Student: A lysine on one helix of the target, a PadR family transcriptional regulator from Sporomusaceae, meets the starting nanobody through packing, a salt bridge and backbone hydrogen bonds. How do substitutions around it fare?

Target sequence: MPHRTEDYQTWVKVITALFILSILEEGAAHGNKINEEIKRRTDKMLNPNPNVLYPLLRVMEEKGYIAGSWDNVSTRNKRVYTINDCGKASIPALREKVDQHLCAAEQKLKMIRSSLLARSQEEKE

Starting binder sequence: EVQLVESGGGVVQPGGSLRLSCAASGFTFSDYFMFWYRQAAGIERELIATIYLSGGTHYVDSVKGRFTISRDNSENTMYLQMNSLRAEDTGLYYCARDDDTFLGPDYWGQGTLVTVSS

Predicted complex (target, then binder):
């Protein structure tokens, strides 16, 4: 099996990072707009915690995947984020990482269902 | 201890070929995505190729069709076959191991120098 952490906090962070990059590929955005867009794209099934989202944006900026600048038409406390070439280059590997996590999660859920709900399957016969 | 050791760099004329190797130790090699990066003088390191666990690959446009990344899990070794080399391919070539917990690599090799000179 591939080496992938099953820590929920890490998995959520990786998923959120891919959403951030995907959203910023479509245009610059403030953090609150990014959060709203994640909710919209997932029909509110994901509701990113701001206490996770904003530190993640700062780490991604520090690592050089996105850039922040101040919005000229808003309060000086709002940062507009843009994706840069390093961020774009990281997307394919991040997509594969997310796909591997999702595949593993699907297999785990199938096993749990089979283990706990085996009577339901046997009753159908 | 995780170690990545690149080899196969050298001097080659434009249009030539080189094959780089990355010998890995200290971890279960087959469990990790692996990368090739390069760095020209005065420029930040650039990701150029990725190889996934099932052998799927990804390349940046500047090397697509000319470079081929591959791996041999039984030998704990990753390769980069570089064909149709150009002067702009000159630089230090690094192998790197993917950081499963976030973006980008967590371990790097020391690099092997590729010089394409006319």
């Amino acid at each position: 099996m591939p080496h992938r952490t099953e820590d929920y906090q890490t998995w959520v962070k990786v998923i959120t990072a891919l959403f951030i990059l995907s959203i910023l590929e479509e245009g610059a955005a403030h953090g609150n707009k990014i959060n709203e867009e994640i909710k919209r794209r997932t029909d509110k099934m994901l509701n990113p915690n701001p206490n996770v989202l904003y530190p993640l944006l700062r780490v991604m900026e520090e690592k050089g995947y996105i850039a922040g600048s101040w919005d000229n038409v808003s309060t000086r406390n709002k940062r507009v984020y843009t994706i840069n070439d390093c961020g774009k280059a990281s997307i394919p590997a991040l997509r594969e990482k997310v796909d591997q996590h999702l595949c593993a999660a699907e297999q785990k859920l199938k096993m749990i269902r089979s283990s706990l709900l085996a009577r339901s399957q046997e009753e159908k016969e | 201890e995780v170690q990545l050791v690149e080899s196969g760099g050298g001097v080659v004329q434009p249009g030539g070929s080189l094959r780089l190797s990355c010998a890995a130790s200290g971890f279960t090699f087959s469990d990790y995505f692996m990368f090739w990066y390069r760095q020209a003088a005065g420029i930040e390191r650039e990701l150029i190729a990725t190889i996934y666990l099932s052998g799927g690959t990804h390349y940046v446009d500047s090397v697509k069709g000319r470079f081929t990344i591959s791996r041999d899990n039984s030998e704990n070794t990753m390769y980069l076959q570089m064909n149709s080399l150009r002067a702009e391919d000159t630089g230090l070539y690094y192998c790197a191991r993917d950081d499963d917990t976030f973006l980008g690599p967590d371990y790097w090799g020391q690099g092997t120098l590729v010089t394409v000179s006319s």

Tutor: Every structure and effect on binding here comes from prediction, with no laboratory measurement. That lysine is target K97, with each chain numbered sequentially rather than by an antibody scheme. Substitutions are always in the binder and are made on the template, the best design so far.

Student: Take L53->Y with D100->N. In CDR2, L53 rests against target P2. In CDR3, D100 forms a salt bridge with target R4 and a hydrogen bond to the backbone of target T5. True or false: this design binds less well than the start.

Tutor: True, it is predicted to bind less well, and no reliable pose emerges. Losing the charge opposite target R4 may matter, but either substitution could be responsible.

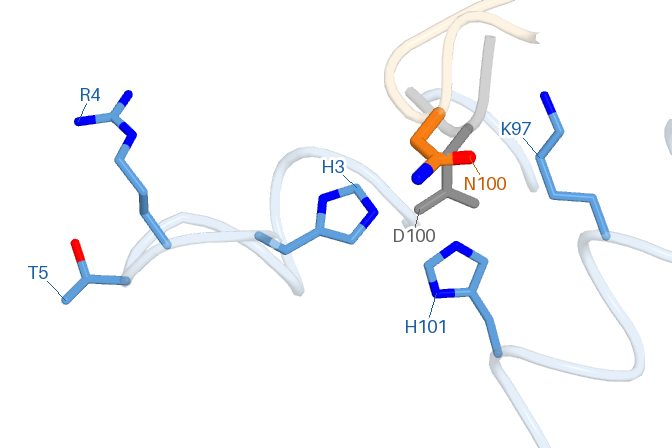
D100->N beside target R4 and T5, with the old side chain gray, the new one orange and target residues blue. The close-ups each come from a single predicted structure, whose polar contacts are dashed; the discussion ignores those that don't recur across predictions.

Student: Does D31->T with D100->G enhance binding? D31, in CDR1, touches target P2, while D100 holds target R4 and T5.

Tutor: No, it reduces predicted binding. The binder's placement is uncertain, and with two acidic side chains removed together, neither loss can be singled out.

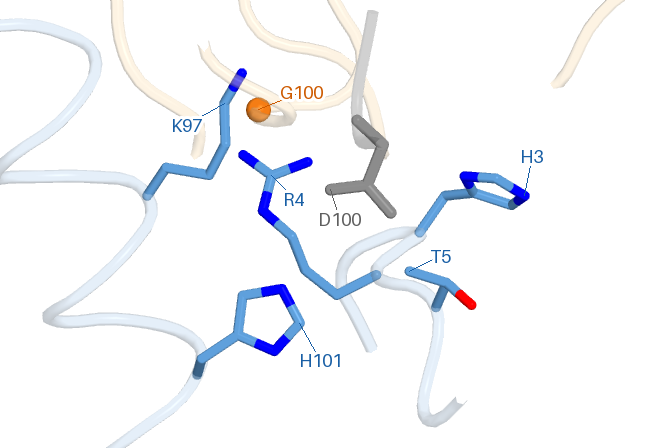
D100->G, laid onto the template's pose, near target R4 and T5.

Student: F33, in CDR1, lies against target R4, E96, K97 and Q100. Tag F33->Y as better, worse or a tie.

Tutor: Worse, by prediction, with no dependable contacts to inspect. Tyrosine adds only a hydroxyl, so perhaps that group lacks room or a partner here.

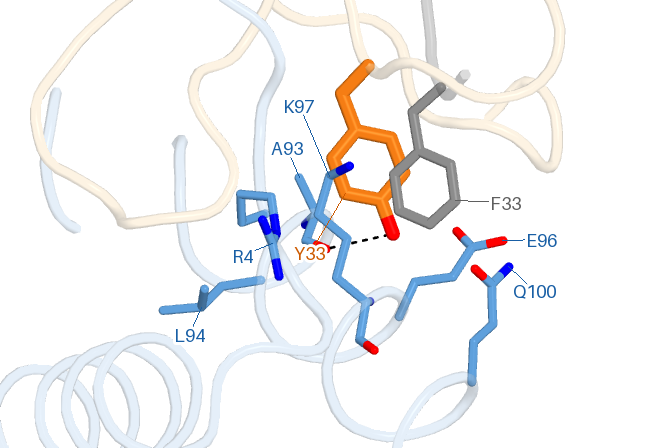
F33->Y among target R4, E96, K97 and Q100.

Student: Now D100->E with F102->Y. D100 pairs with target R4. F102, in CDR3, contacts target K13, L56, V59 and K63, and its backbone bonds to target K97. True or false: binding falls below the template's.

Tutor: True, the computed binding is weaker and the pose unsettled. Both substitutions keep similar chemistry while adding length, which might disturb the fit at either position.

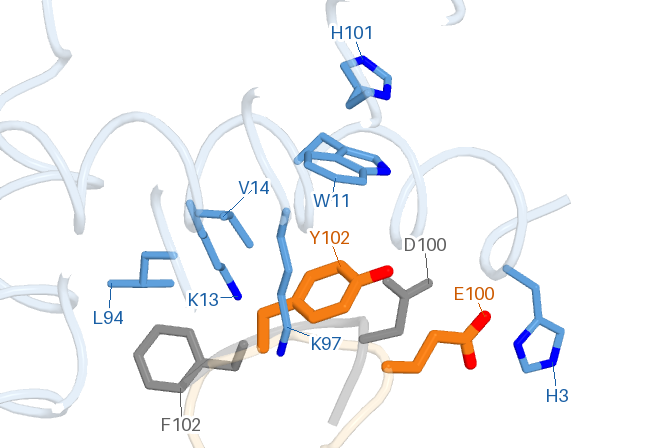
F102->Y and D100->E with target K13, V14, L94 and K97.

Student: Does F102->G alone enhance binding? It removes the ring that meets target L56 and V59.

Tutor: No, it is expected to reduce binding. There is no trustworthy pose, but lost hydrophobic contact and a looser loop are plausible causes.

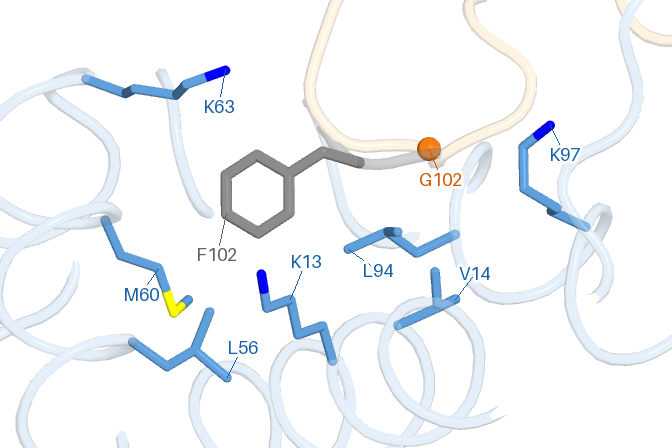
F102->G near target K13, L56, K63 and K97.

Student: How would you tag L53->T together with F102->G: better, worse or tie? L53 touches target P2, and F102 covers that patch around target L56.

Tutor: Better in the prediction, so this becomes the template. T53 hydrogen bonds to target Q100, while G102 only grazes the target. Binder D99 trades its backbone bond to target K97 for a salt bridge with target K63, and binder L103 exchanges target Y65 and L94 for L56 and K63 as packing partners. Since F102->G alone ranks lower, threonine appears to make the difference, probably by giving the glutamine a polar partner.

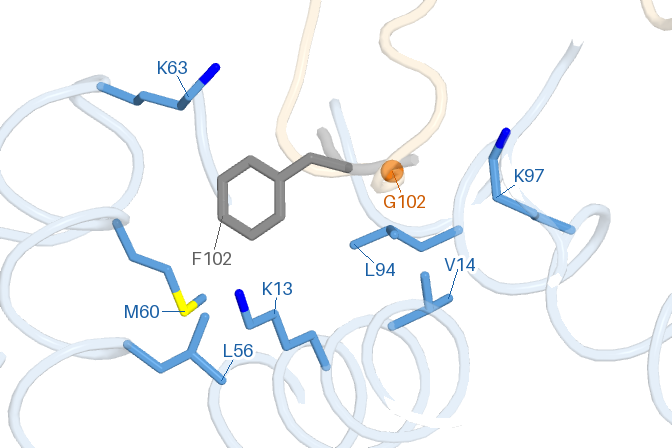
F102->G in the design carrying L53->T, with target V14, L94 and K97.

Student: On this template, D100 still engages target R4 and T5. True or false: D100->N alone weakens binding.

Tutor: True, as modelled, and the pose becomes doubtful. Asparagine keeps the shape but drops the charge, which suggests that the salt bridge contributes.

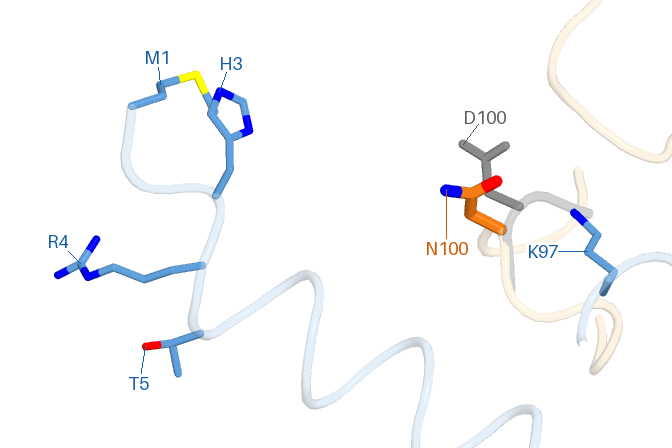
D100->N beside target H3, R4 and T5.

Student: F33 now sits against target A93, E96, K97 and Q100. Does F33->Y enhance binding in this setting?

Tutor: No, predicted binding drops sharply, without a credible pose. The hydroxyl is unfavorable on both templates, so this spot seems to prefer a nonpolar ring.

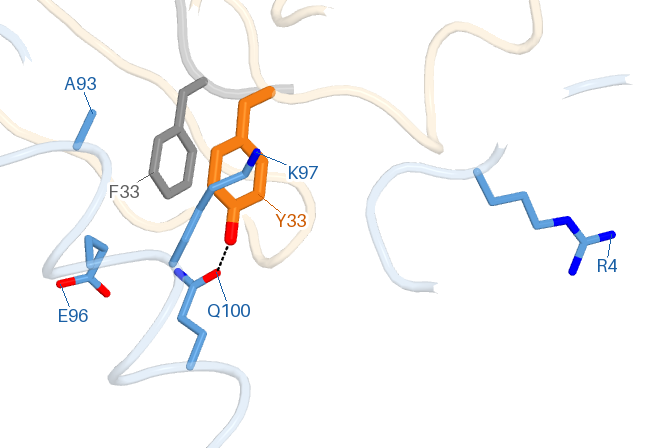
F33->Y among target A93, E96, K97 and Q100.

Student: S54, in CDR2, just brushes target E96 and Q100. Is S54->N better, worse or a tie?

Tutor: Better, according to the prediction, and it joins the template. N54 hydrogen bonds to target E96, probably because its amide reaches farther than serine's hydroxyl.

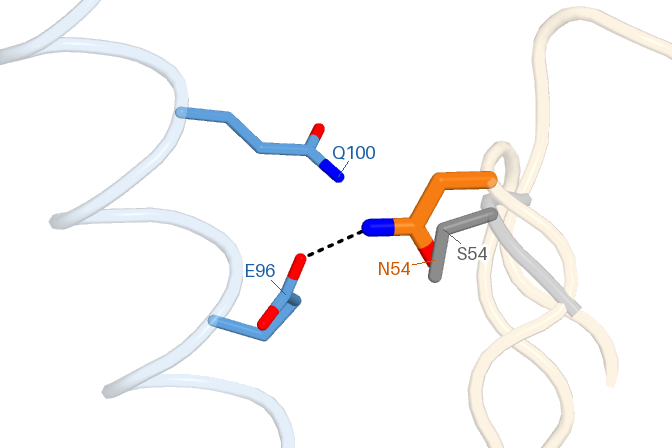
S54->N with target E96 and Q100.

Student: N54->F replaces that partner of target E96. True or false: the design no longer binds as well as the template.

Tutor: True, it is expected to bind far less well. Its placement is unclear, but a bulky ring that cannot donate the hydrogen bond seems poorly suited to a glutamate.

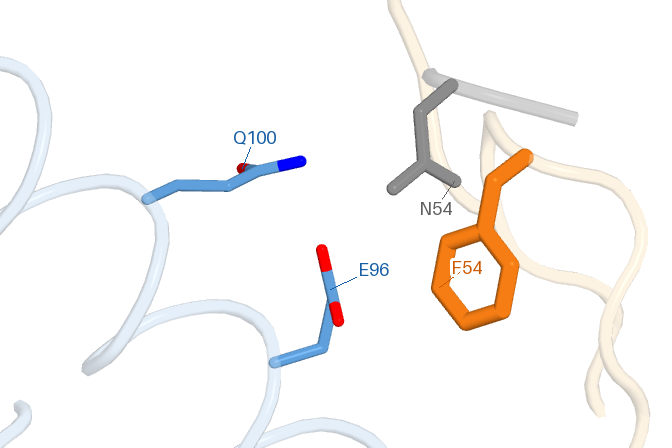
N54->F with target E96 and Q100.

Student: G102 makes only glancing contact with target L94 and K97. Does G102->Y enhance binding?

Tutor: No, computed binding is about unaltered, and the template keeps glycine. Y102 lies against target L56, V59 and K63 and bonds through its backbone to target K97, while binder L103 gains target A17 and L94. However, binder D99 loses its salt bridge to target K63, and binder G104 its backbone bond to target Y65. The gains and losses may cancel.

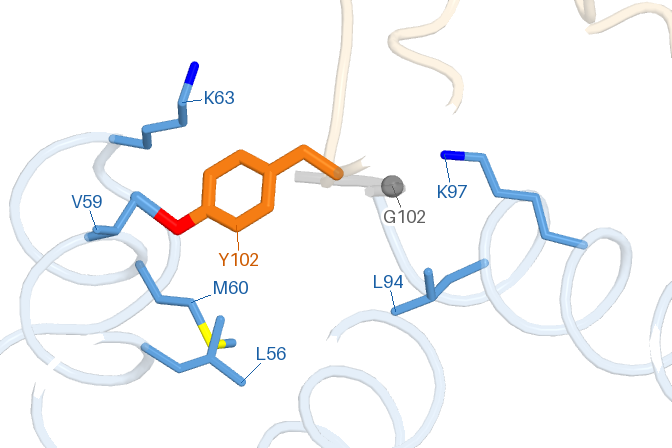
G102->Y near target L56, V59, K63 and K97.

Student: Tag F35->I with N54->P as better, worse or a tie. F35, in CDR1, rests on target A93, and N54 bonds to target E96.

Tutor: Much worse in the prediction, with no settled pose. Proline cannot supply asparagine's hydrogen bond and may distort CDR2, though isoleucine could share the blame.

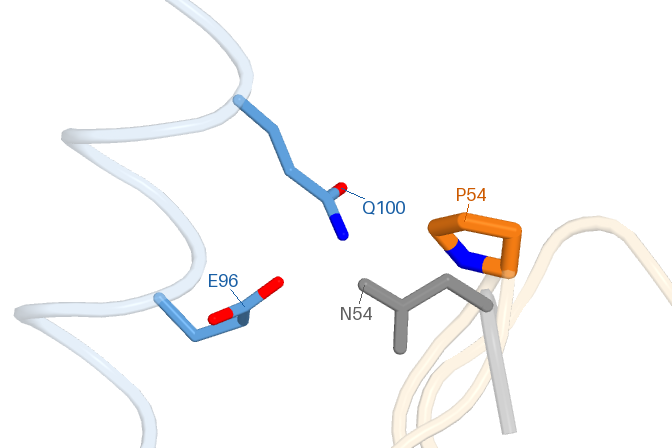
N54->P, laid onto the template's pose, with target E96 and Q100.

Student: F35->Q changes only the residue resting on target A93. True or false: it binds less well than the template.

Tutor: False, it is predicted to bind about as well, and the template retains F35. Q35 scarcely reaches target A93, and binder L103 loses target M60, so neither contact seems essential.

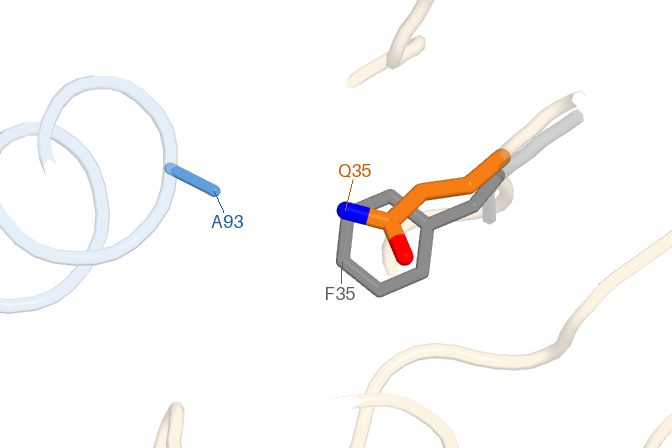
F35->Q beside target A93.

Student: T101, in CDR3, lightly touches target T10, K13, V14 and L94. Does T101->K enhance binding?

Tutor: Yes, it greatly enhances predicted binding and is carried forward. K101 makes a backbone hydrogen bond to target K13. Binder Y52 gains a bond to the backbone of target P92, the backbone of binder G102 bonds to target K97, and binder L103 meets target V14. The links from binder D99 to target K63, binder L103 to target M60 and binder G104 to target Y65 disappear. The new lysine forms no salt bridge, so the benefit may come from reseating the loop.

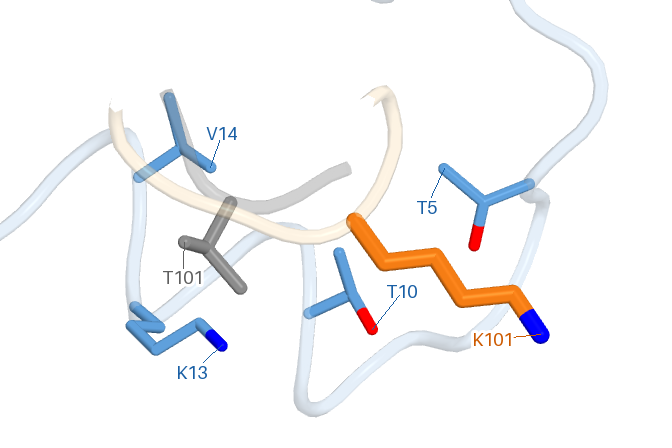
T101->K near target T10, K13 and V14.

Student: Besides bonding to target P92, Y52 in CDR2 leans on target A93 and E96. Which tag fits Y52->H: better, worse or tie?

Tutor: Worse, as computed. H52 keeps only the contact with target E96. Histidine is probably too short to reach the backbone as tyrosine does.

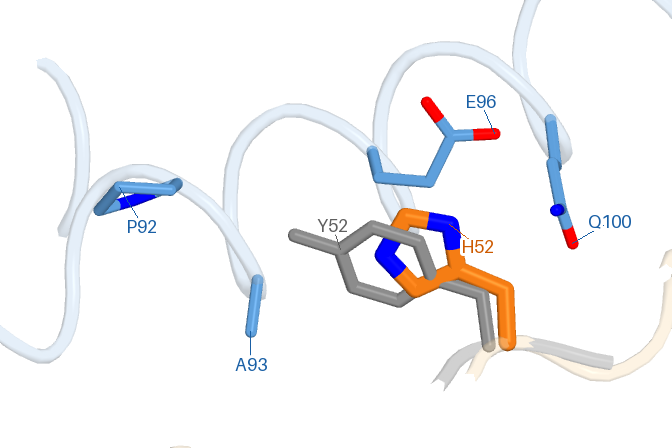
Y52->H with target P92, A93 and E96.

Student: L103, in CDR3, nestles against target V14, A17 and K63, and its backbone bonds to target Y65. True or false: L103->G weakens binding.

Tutor: True, modelled binding is far weaker. The bond to target Y65 survives, but the packing goes, as do the backbone bonds from binder K101 and G102 to target K13 and K97. Leucine likely anchors this stretch of loop.

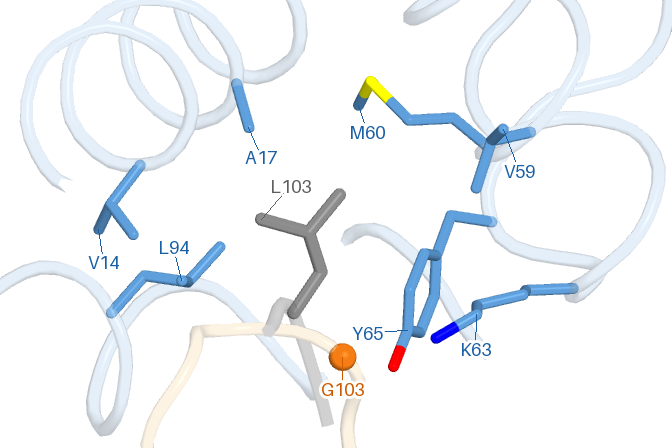
L103->G among target V14, A17, K63 and Y65.

Student: Does F33->H enhance binding? F33 still contacts target A93, E96, K97 and Q100.

Tutor: No, it strongly reduces expected binding and leaves the pose uncertain. As with tyrosine, a more polar ring may sit badly against the alanine and the carbon stems of those longer side chains.

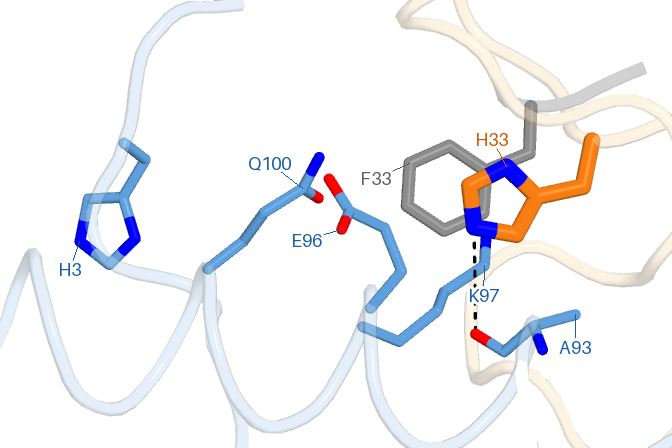
F33->H among target A93, E96, K97 and Q100.

Student: Which design ranks highest overall?

Tutor: The one carrying L53->T, S54->N, T101->K and F102->G. It is predicted to bind far better than the start, with a confidently modelled interface.

Its sequence: EVQLVESGGGVVQPGGSLRLSCAASGFTFSDYFMFWYRQAAGIERELIATIYTNGGTHYVDSVKGRFTISRDNSENTMYLQMNSLRAEDTGLYYCARDDDKGLGPDYWGQGTLVTVSS

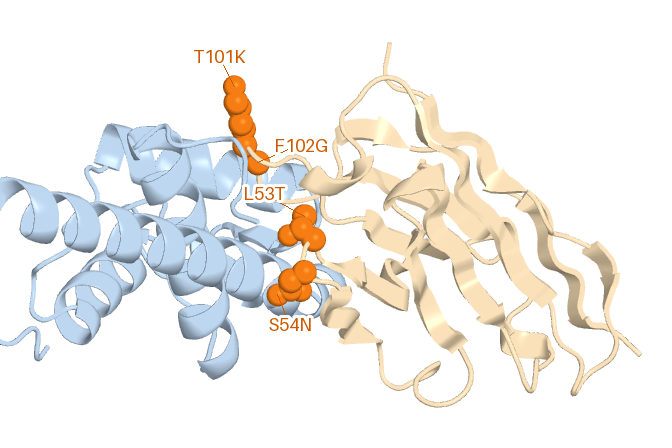
The whole final complex, with the target pale blue, the binder pale orange and side chains that differ from the start as orange spheres.

Student: What does this target want from a binder?

Tutor: The predictions favor nonpolar anchors: binder F33 against the helix bearing target K97, and binder L103 against target V14 and A17. In CDR2 they favor tyrosine at 52 to reach the backbone of target P92, then small polar side chains, threonine at 53 for target Q100 and asparagine at 54 for target E96.

In CDR3 they favor lysine at 101, in a loop whose backbone bonds to target K13, Y65 and K97. Binder D98 forms a salt bridge with target K97, and binder L47 and H58 touch target A89 and P92 respectively, though no design varies these. Aspartate is preferred at binder position 100 on an earlier template, although it is not among the final design's main contacts.

There is some freedom: binder position 35 accepts glutamine, and with T53 and N54 present, 102 accepts glycine or tyrosine. The predictions argue against polar rings at 33, histidine at 52, phenylalanine at 54 and removing the side chain at 103.